Designing a minibinder against an HPt domain-containing protein

The target is an HPt domain-containing protein from Bacteroidota.

Target sequence: MTRITDLTFLKTFTGDNSDKMKKYMNMFIQHCPGQLDLMNNHLQSQNYDALRATAHALKPQITYMGIKQGEDLIKGIEHRAGNKEEVEKLPVLLNEFSDICRKAIEELRQEAS

Starting minibinder: MSKFQEKLLEALEAGDYDKQLEILKKQLEVNAEGIKKYGLGSIAEMRKDIREDVLEVYKGSDKKPEQLEQRIKLLEEVFDYEEELEELLKQ

Predicted structure:
Amino acid sequence: MTRITDLTFLKTFTGDNSDKMKKYMNMFIQHCPGQLDLMNNHLQSQNYDALRATAHALKPQITYMGIKQGEDLIKGIEHRAGNKEEVEKLPVLLNEFSDICRKAIEELRQEAS
Amino acid sequence: MSKFQEKLLEALEAGDYDKQLEILKKQLEVNAEGIKKYGLGSIAEMRKDIREDVLEVYKGSDKKPEQLEQRIKLLEEVFDYEEELEELLKQ
Repeated sequence: MTRITDLTFLKTFTGDNSDKMKKYMNMFIQHCPGQLDLMNNHLQSQNYDALRATAHALKPQITYMGIKQGEDLIKGIEHRAGNKEEVEKLPVLLNEFSDICRKAIEELRQEAS
Repeated sequence: MSKFQEKLLEALEAGDYDKQLEILKKQLEVNAEGIKKYGLGSIAEMRKDIREDVLEVYKGSDKKPEQLEQRIKLLEEVFDYEEELEELLKQ
């Protein structure tokens, strides 16, 4: 089974404490969907500066949850929005990123239960 | 008990002061990295969490009273290291 998340860093950070692991996994589960909604709204409004800022703020969470498949996608969104380059590609990148995040959330819900 | 706490307890029961210090410093460094690189928590949370975990391990140990001085010295060195990391994080 191919995992979307890699919890190695988080386990080291929390000392593999079960309650602390659940705390951080649940924080991501609760926070990420709202950030995806904001990114989509910014894209629909062609507010590329806000899209860049939202993507930038979400990057650390993608990294420390070990979501390798999402890292290049979020960087690509941030870059294109920030430089206003190839903006026609942003809808596809955001859809792909959102799909990866939803899969990560599903994995984390099972790990946190 | 967490894996961190299990390692610390093992070193404590072996009477290995240097190993206890190494384990504590490494955990503090990882926590500081999480704060600096990823915004995970705060210095205040790091200090609280580490101190609570350490006290839980030491409180649960039935080791001899003469080890109290060693534990106090160890905690003082760890507290000094926390302060050093805290200053680095302000840069």

All structures and binding changes here come from computer predictions, not from measurements.

Step 1. Gln27Glu/Asp53Tyr is predicted to weaken binding greatly. In the starting binder, Gln27 hydrogen-bonds to the backbone of target Thr12 and Phe13, and Asp53 forms a salt bridge with target Lys20. The variant cannot be placed reliably, so explanations are inferences: glutamate lacks glutamine's hydrogen-bond donor, and tyrosine lacks aspartate's charge. The starting sequence remains the working design.

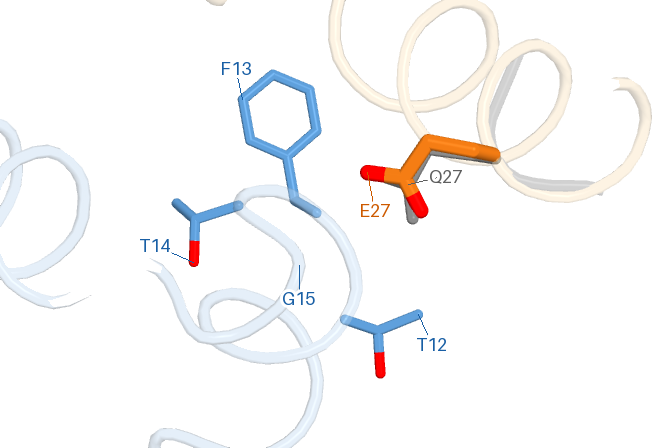
Gln27Glu overlaid on the earlier pose, with the old side chain gray, the new one orange and target Thr12 to Gly15 blue. Each close-up shows one of several predicted models, with close polar atoms joined by dashes; a bond that most other predictions lack is treated as absent in the text.

Step 2. With Asn31Leu/Tyr38Val, predicted affinity is much lower. On the binder's second helix, Asn31 rests against target Phe13, while Tyr38 lies across target Phe9, Pro60, Thr63 and Tyr64. No dependable complex emerges. Valine may be too short to cover that largely nonpolar patch, though either substitution could be responsible.

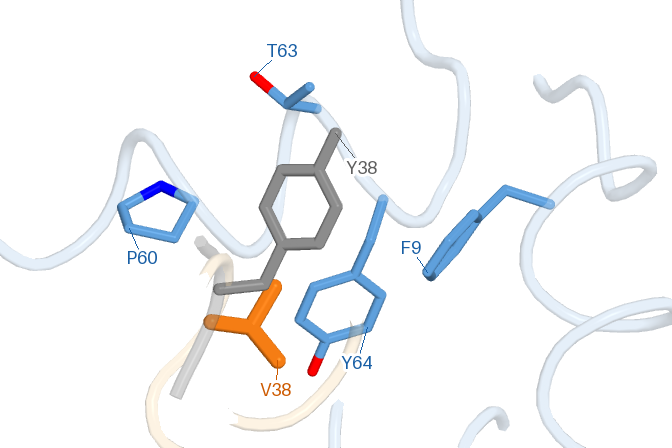
Tyr38Val overlaid on the earlier pose, beside target Phe9, Pro60, Thr63 and Tyr64.

Step 3. Gly34Met/Tyr38Gln is predicted to be strongly deleterious. Binder Gly34 only grazes target Phe9 and Phe13, but that need not mean there is room for methionine. Glutamine also replaces the ring of Tyr38 with a flexible polar group. The variant's placement is uncertain, so crowding and lost packing both remain possible.

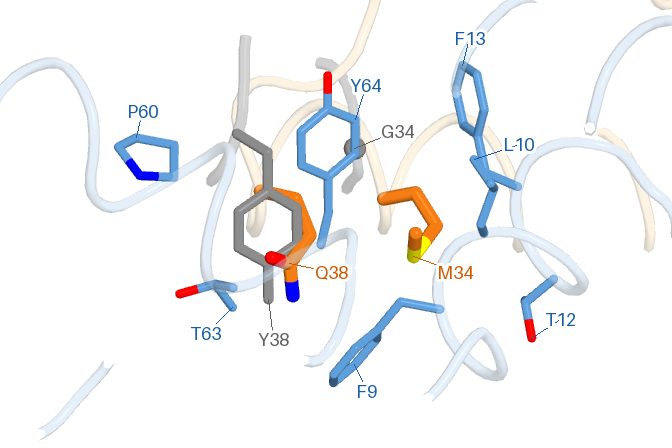
Tyr38Gln and Gly34Met near target Phe9, Phe13, Pro60 and Tyr64.

Step 4. The Tyr38Phe/Asp49Thr variant is expected to be a far weaker binder. It keeps the ring at position 38 but loses the hydroxyl, along with the negative charge of Asp49, which lies against target Lys20. Without a credible bound structure, the contacts cannot show which loss matters.

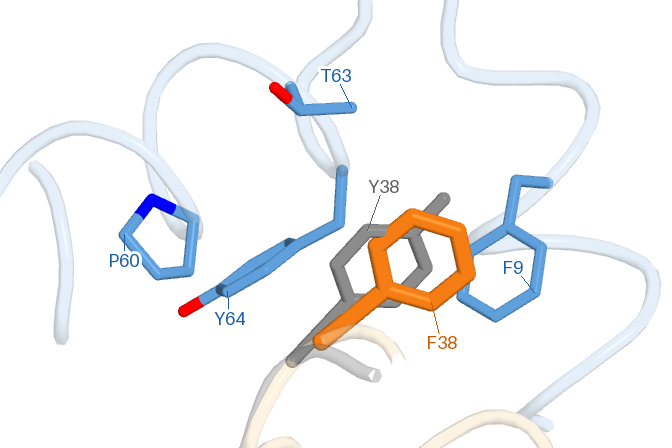
Tyr38Phe on the earlier pose, with target Phe9, Pro60, Thr63 and Tyr64.

Step 5. Phe4Leu/Val30Ala is predicted to weaken binding sharply. Binder Phe4 shares a backbone-to-backbone hydrogen bond with target Gly15, and Val30 sits against target Thr12 and Phe13. Leucine could in principle keep that bond, but both side chains shrink, perhaps loosening the fit. The variant finds no clear position on the target and is set aside.

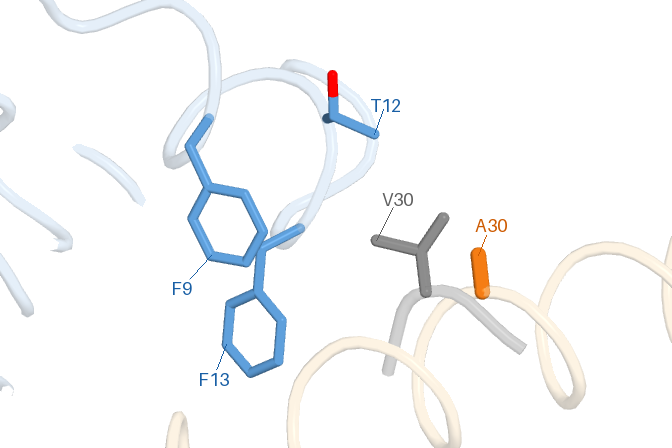
Val30Ala beside target Phe9, Thr12 and Phe13.

Step 6. With Lys3Glu/Gln27Arg, predicted affinity is higher. Where Gln27 bonded to the backbone of target Thr12 and Phe13, Arg27 bonds to that of Phe13 and Thr14 and leans on Gly15. Binder Phe4, Lys26 and Val30 gain packing against target Gly15, Thr12 and Phe9, respectively. These gains seem to outweigh the drawbacks: position 3 loses its backbone bond to Gly15, and like charges meet, Glu3 near target Asp16 and Arg27 near target Lys20. Both substitutions enter the working design.

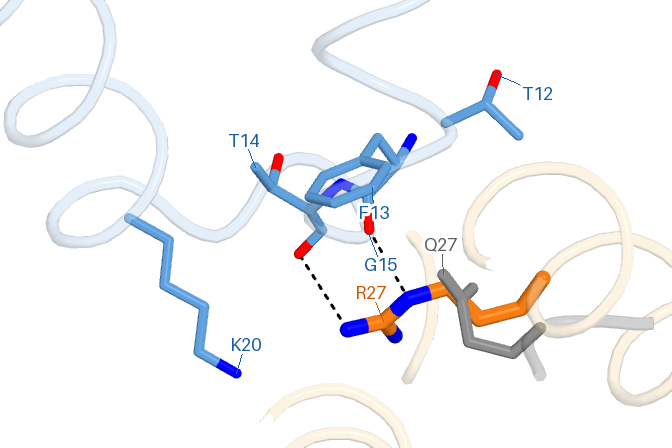
Gln27Arg with target Thr12 to Gly15 and Lys20.

Step 7. Phe4Tyr/Asn31Gln is predicted to be deleterious. Tyr4 stays against target Gly15 and bonds to the backbone of target Thr12, while the backbone bond to Gly15 passes to binder Glu3. However, Gln31 only brushes target Phe13, which Asn31 both touched and hydrogen-bonded. Binder Lys26, Arg27 and Val30 also lose packing, suggesting a looser second helix. The pair is dropped.

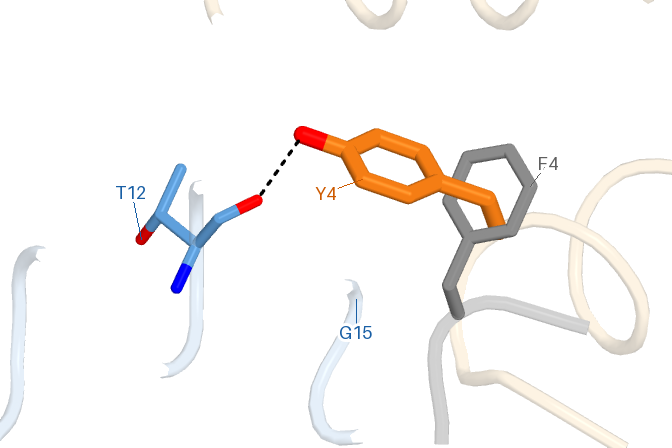
Phe4Tyr with target Thr12 and Gly15.

Step 8. Predicted affinity is far lower for Arg27Glu/Gly34Thr, which has no trustworthy bound arrangement. Glutamate might seem a good neighbour for target Lys20, but it cannot donate the hydrogen bonds that arginine offers the backbone of target Phe13 and Thr14. Threonine may also crowd the space at binder position 34.

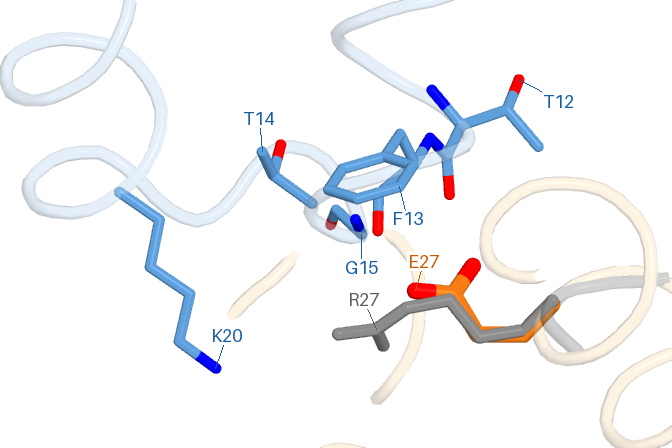
Arg27Glu on the earlier pose, near target Thr12 to Gly15 and Lys20.

Step 9. Arg27Gln/Leu40Asp is expected to give a much weaker binder. Leu40, in a binder loop, nestles among target Phe13, Tyr24 and Tyr64. The variant's pose is unresolved. Since glutamine merely restores the starting residue, suspicion falls on burying a charged aspartate among aromatic rings, although this step does not separate the two.

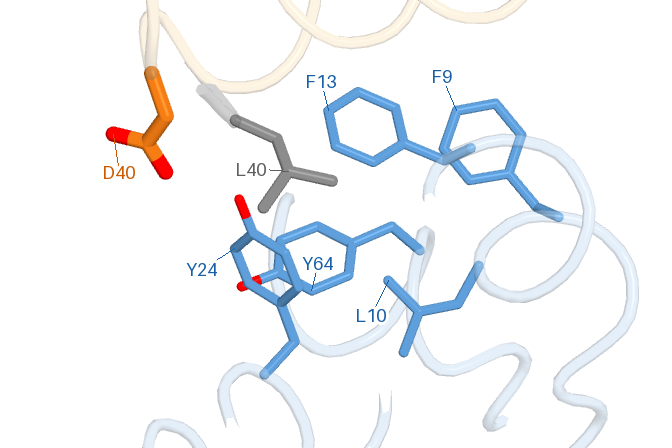
Leu40Asp on the earlier pose, among target Phe13, Tyr24 and Tyr64.

Step 10. Phe4Ile/Lys26Gln is predicted to be highly deleterious. Ile4 still touches target Gly15 but lacks the backbone bond, and Gln26 gives up lysine's contact with target Thr12. The effects reach an unchanged residue too: binder Arg27 loses its bond to the backbone of target Phe13 and its packing against Gly15.

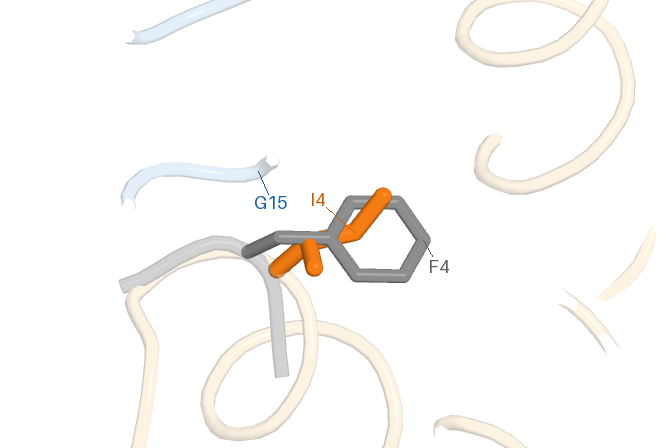
Phe4Ile beside target Gly15.

Step 11. Asn31Glu/Leu40Phe is predicted to weaken binding substantially. Both original residues touch target Phe13, and the modelled complex becomes unreliable without them. Glutamate would bring a charge beside that ring and remove a hydrogen-bond donor, while phenylalanine may be too bulky for the space leucine fills.

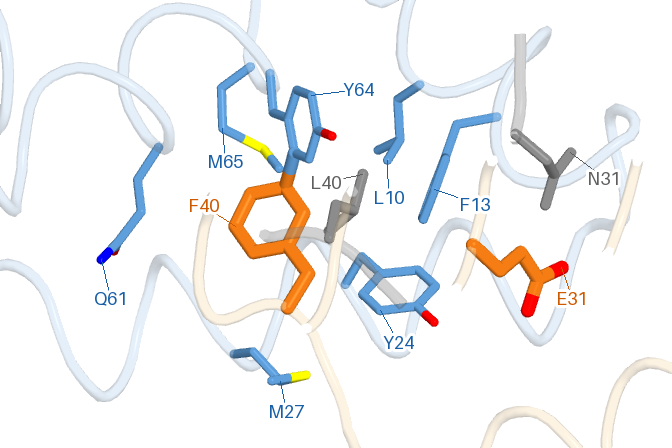
Leu40Phe and Asn31Glu near target Phe13, Tyr24, Met27 and Tyr64.

Step 12. For Glu3Asp/Glu45Phe, predicted affinity is much lower. Aspartate keeps a negative charge at the position facing target Asp16. Binder Glu45 lies at the fringe of the interface, just reaching target Lys23 and Tyr24, where an acid may suit the nearby lysines better than a ring. No convincing pose is available to settle the cause.

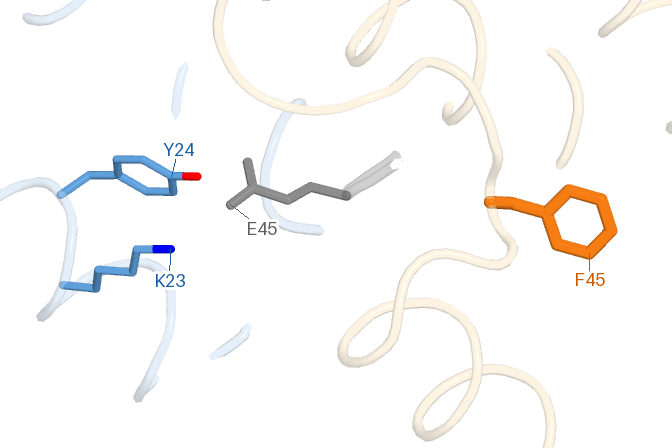
Glu45Phe on the earlier pose, with target Lys23 and Tyr24.

Step 13. The Gly34Leu/Leu40Lys variant is expected to be a far weaker binder, and its position on the target is uncertain. Lysine would put a charge into the target's aromatic cluster, as aspartate would in step 9. Leucine adds bulk where glycine may allow a close approach to target Phe9 and Phe13.

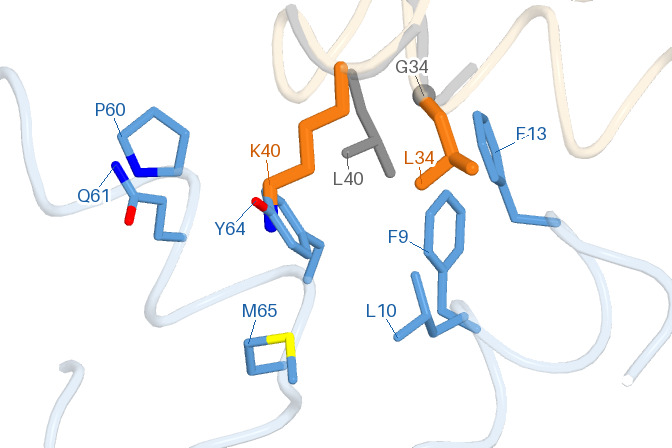
Leu40Lys and Gly34Leu on the earlier pose, near target Phe9, Phe13 and Tyr64.

Step 14. Phe4Tyr/Leu40Ile is predicted to strengthen binding. Ile40 keeps leucine's contacts with target Phe13, Tyr24 and Tyr64, and Tyr4 rests on target Gly15 without the former backbone bond. Binder Lys26 and Asp49 lose packing, and Arg27 loses its bond to Phe13, so the contacts do not explain the gain. Isoleucine's branching may simply fit better. Both substitutions join the working design.

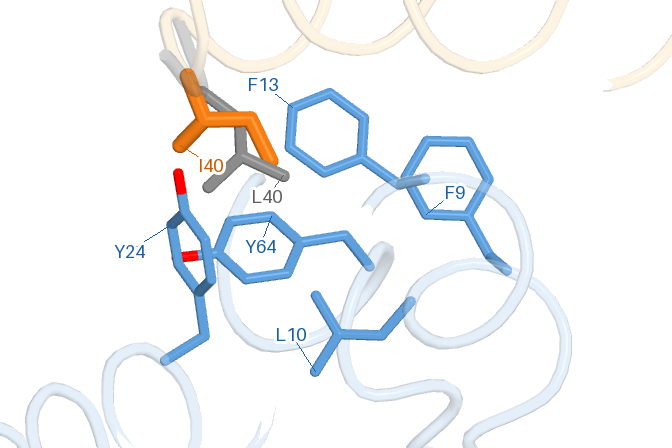
Leu40Ile among target Phe9, Leu10, Phe13, Tyr24 and Tyr64.

Step 15. Asn31Thr/Glu45Arg is predicted to be severely deleterious. In the working design, Glu45 now forms a salt bridge with target Lys20, which arginine would probably repel. Threonine may also fail to reproduce the bond from Asn31 to the backbone of target Phe13. Both ideas are tentative, as the variant has no well-defined binding mode.

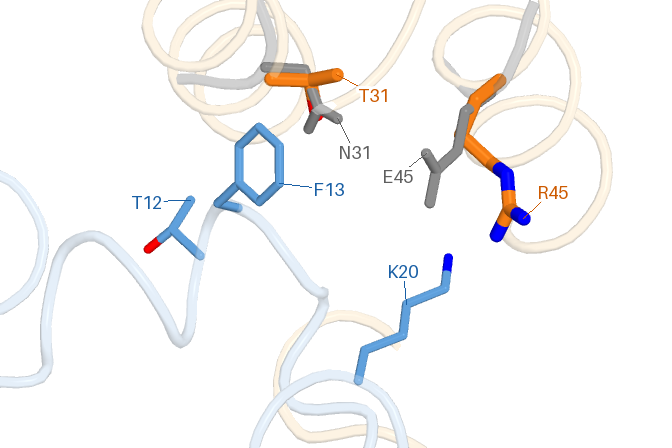
Asn31Thr and Glu45Arg on the earlier pose, with target Thr12, Phe13 and Lys20.

Step 16. The Asn31Gln/Glu76Lys variant is expected to be a stronger binder. Gln31 lies against target Phe13 without asparagine's hydrogen bond, while binder Arg27 regains its own bond to that residue's backbone. Position 76, on the fourth helix, makes no lasting target contact before or after. Asn31Gln was part of an unfavourable pair in step 7, so its effect may depend on Ile40, or Lys76 may help indirectly. This variant becomes the working design.

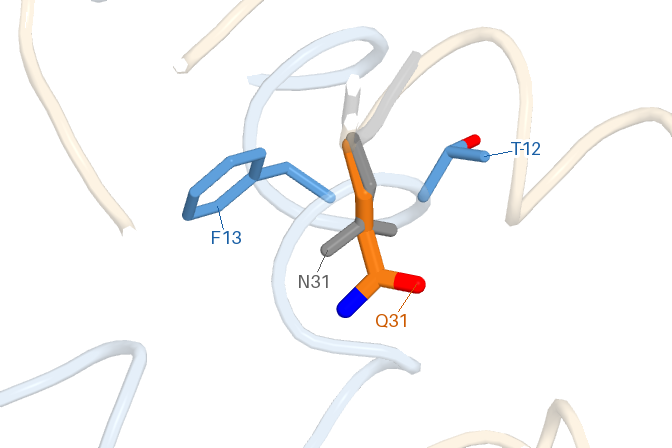
Asn31Gln beside target Thr12 and Phe13.

Step 17. With Glu3Leu/Arg27Leu, predicted affinity is far lower. Both like-charge pairings disappear, and binder Leu3, Tyr4 and Gln31 gain bonds to the target backbone. Yet Leu27 makes no stable contact, whereas arginine bonded to the backbone of target Thr12, Phe13 and Thr14. Binder Ser2 also loses its bond to target Gly15, and Val30 its contact with target Phe9. These losses apparently outweigh the gains, and the pair is rejected.

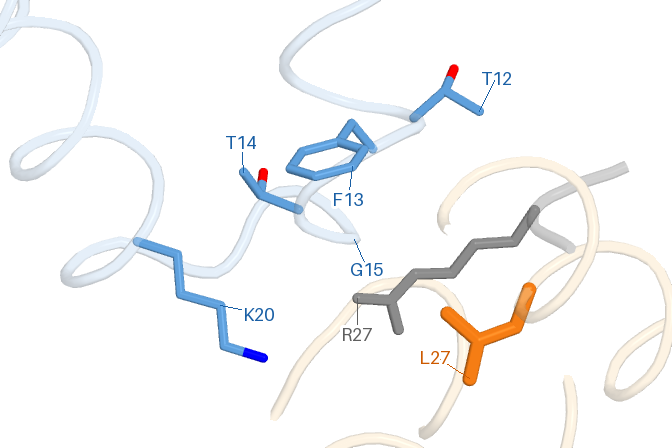
Arg27Leu with target Thr12 to Gly15 and Lys20.

The best design overall comes from step 16. It carries Lys3Glu/Phe4Tyr/Gln27Arg/Asn31Gln/Leu40Ile/Glu76Lys, has a confidently modelled interface, and is expected to be a much stronger binder than the start.

Final sequence: MSEYQEKLLEALEAGDYDKQLEILKKRLEVQAEGIKKYGIGSIAEMRKDIREDVLEVYKGSDKKPEQLEQRIKLLKEVFDYEEELEELLKQ

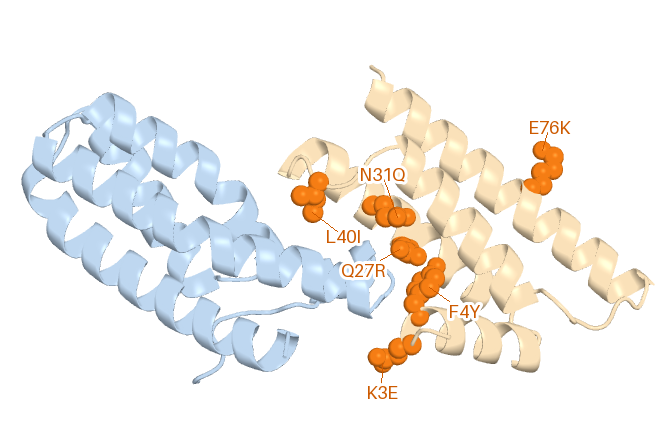
The final complex, with the target pale blue, the binder pale orange and the substituted side chains as orange spheres.

The predictions favour a binder that offers hydrogen bonds to the target's backbone from Thr12 to Gly15 and covers the aromatic surface beside it. Because substitutions came in pairs, the preferences of single positions are inferred. For the backbone, the favoured partner is a long hydrogen-bond donor at binder position 27, arginine, supported by Ser2 and an aromatic residue at position 4 against target Gly15.

For the target's Phe9, Phe13, Tyr24 and Tyr64, the predictions favour valine at binder position 30, a neutral amide at 31, tyrosine at 38 and a branched aliphatic residue at 40, with glycine retained at 34. Acidic residues on the binder's third helix suit target Lys20, whose final salt-bridge partner is Asp49.

The changes to avoid are those that accompany large predicted losses: glutamate or leucine at 27, aliphatic residues at 4, smaller side chains at 30 or 38, added bulk at 34, a charge or a ring at 40, and removal of the acids near target Lys20. Like charges beside binder positions 3 and 27 appear tolerable as long as arginine keeps its hold on the target backbone.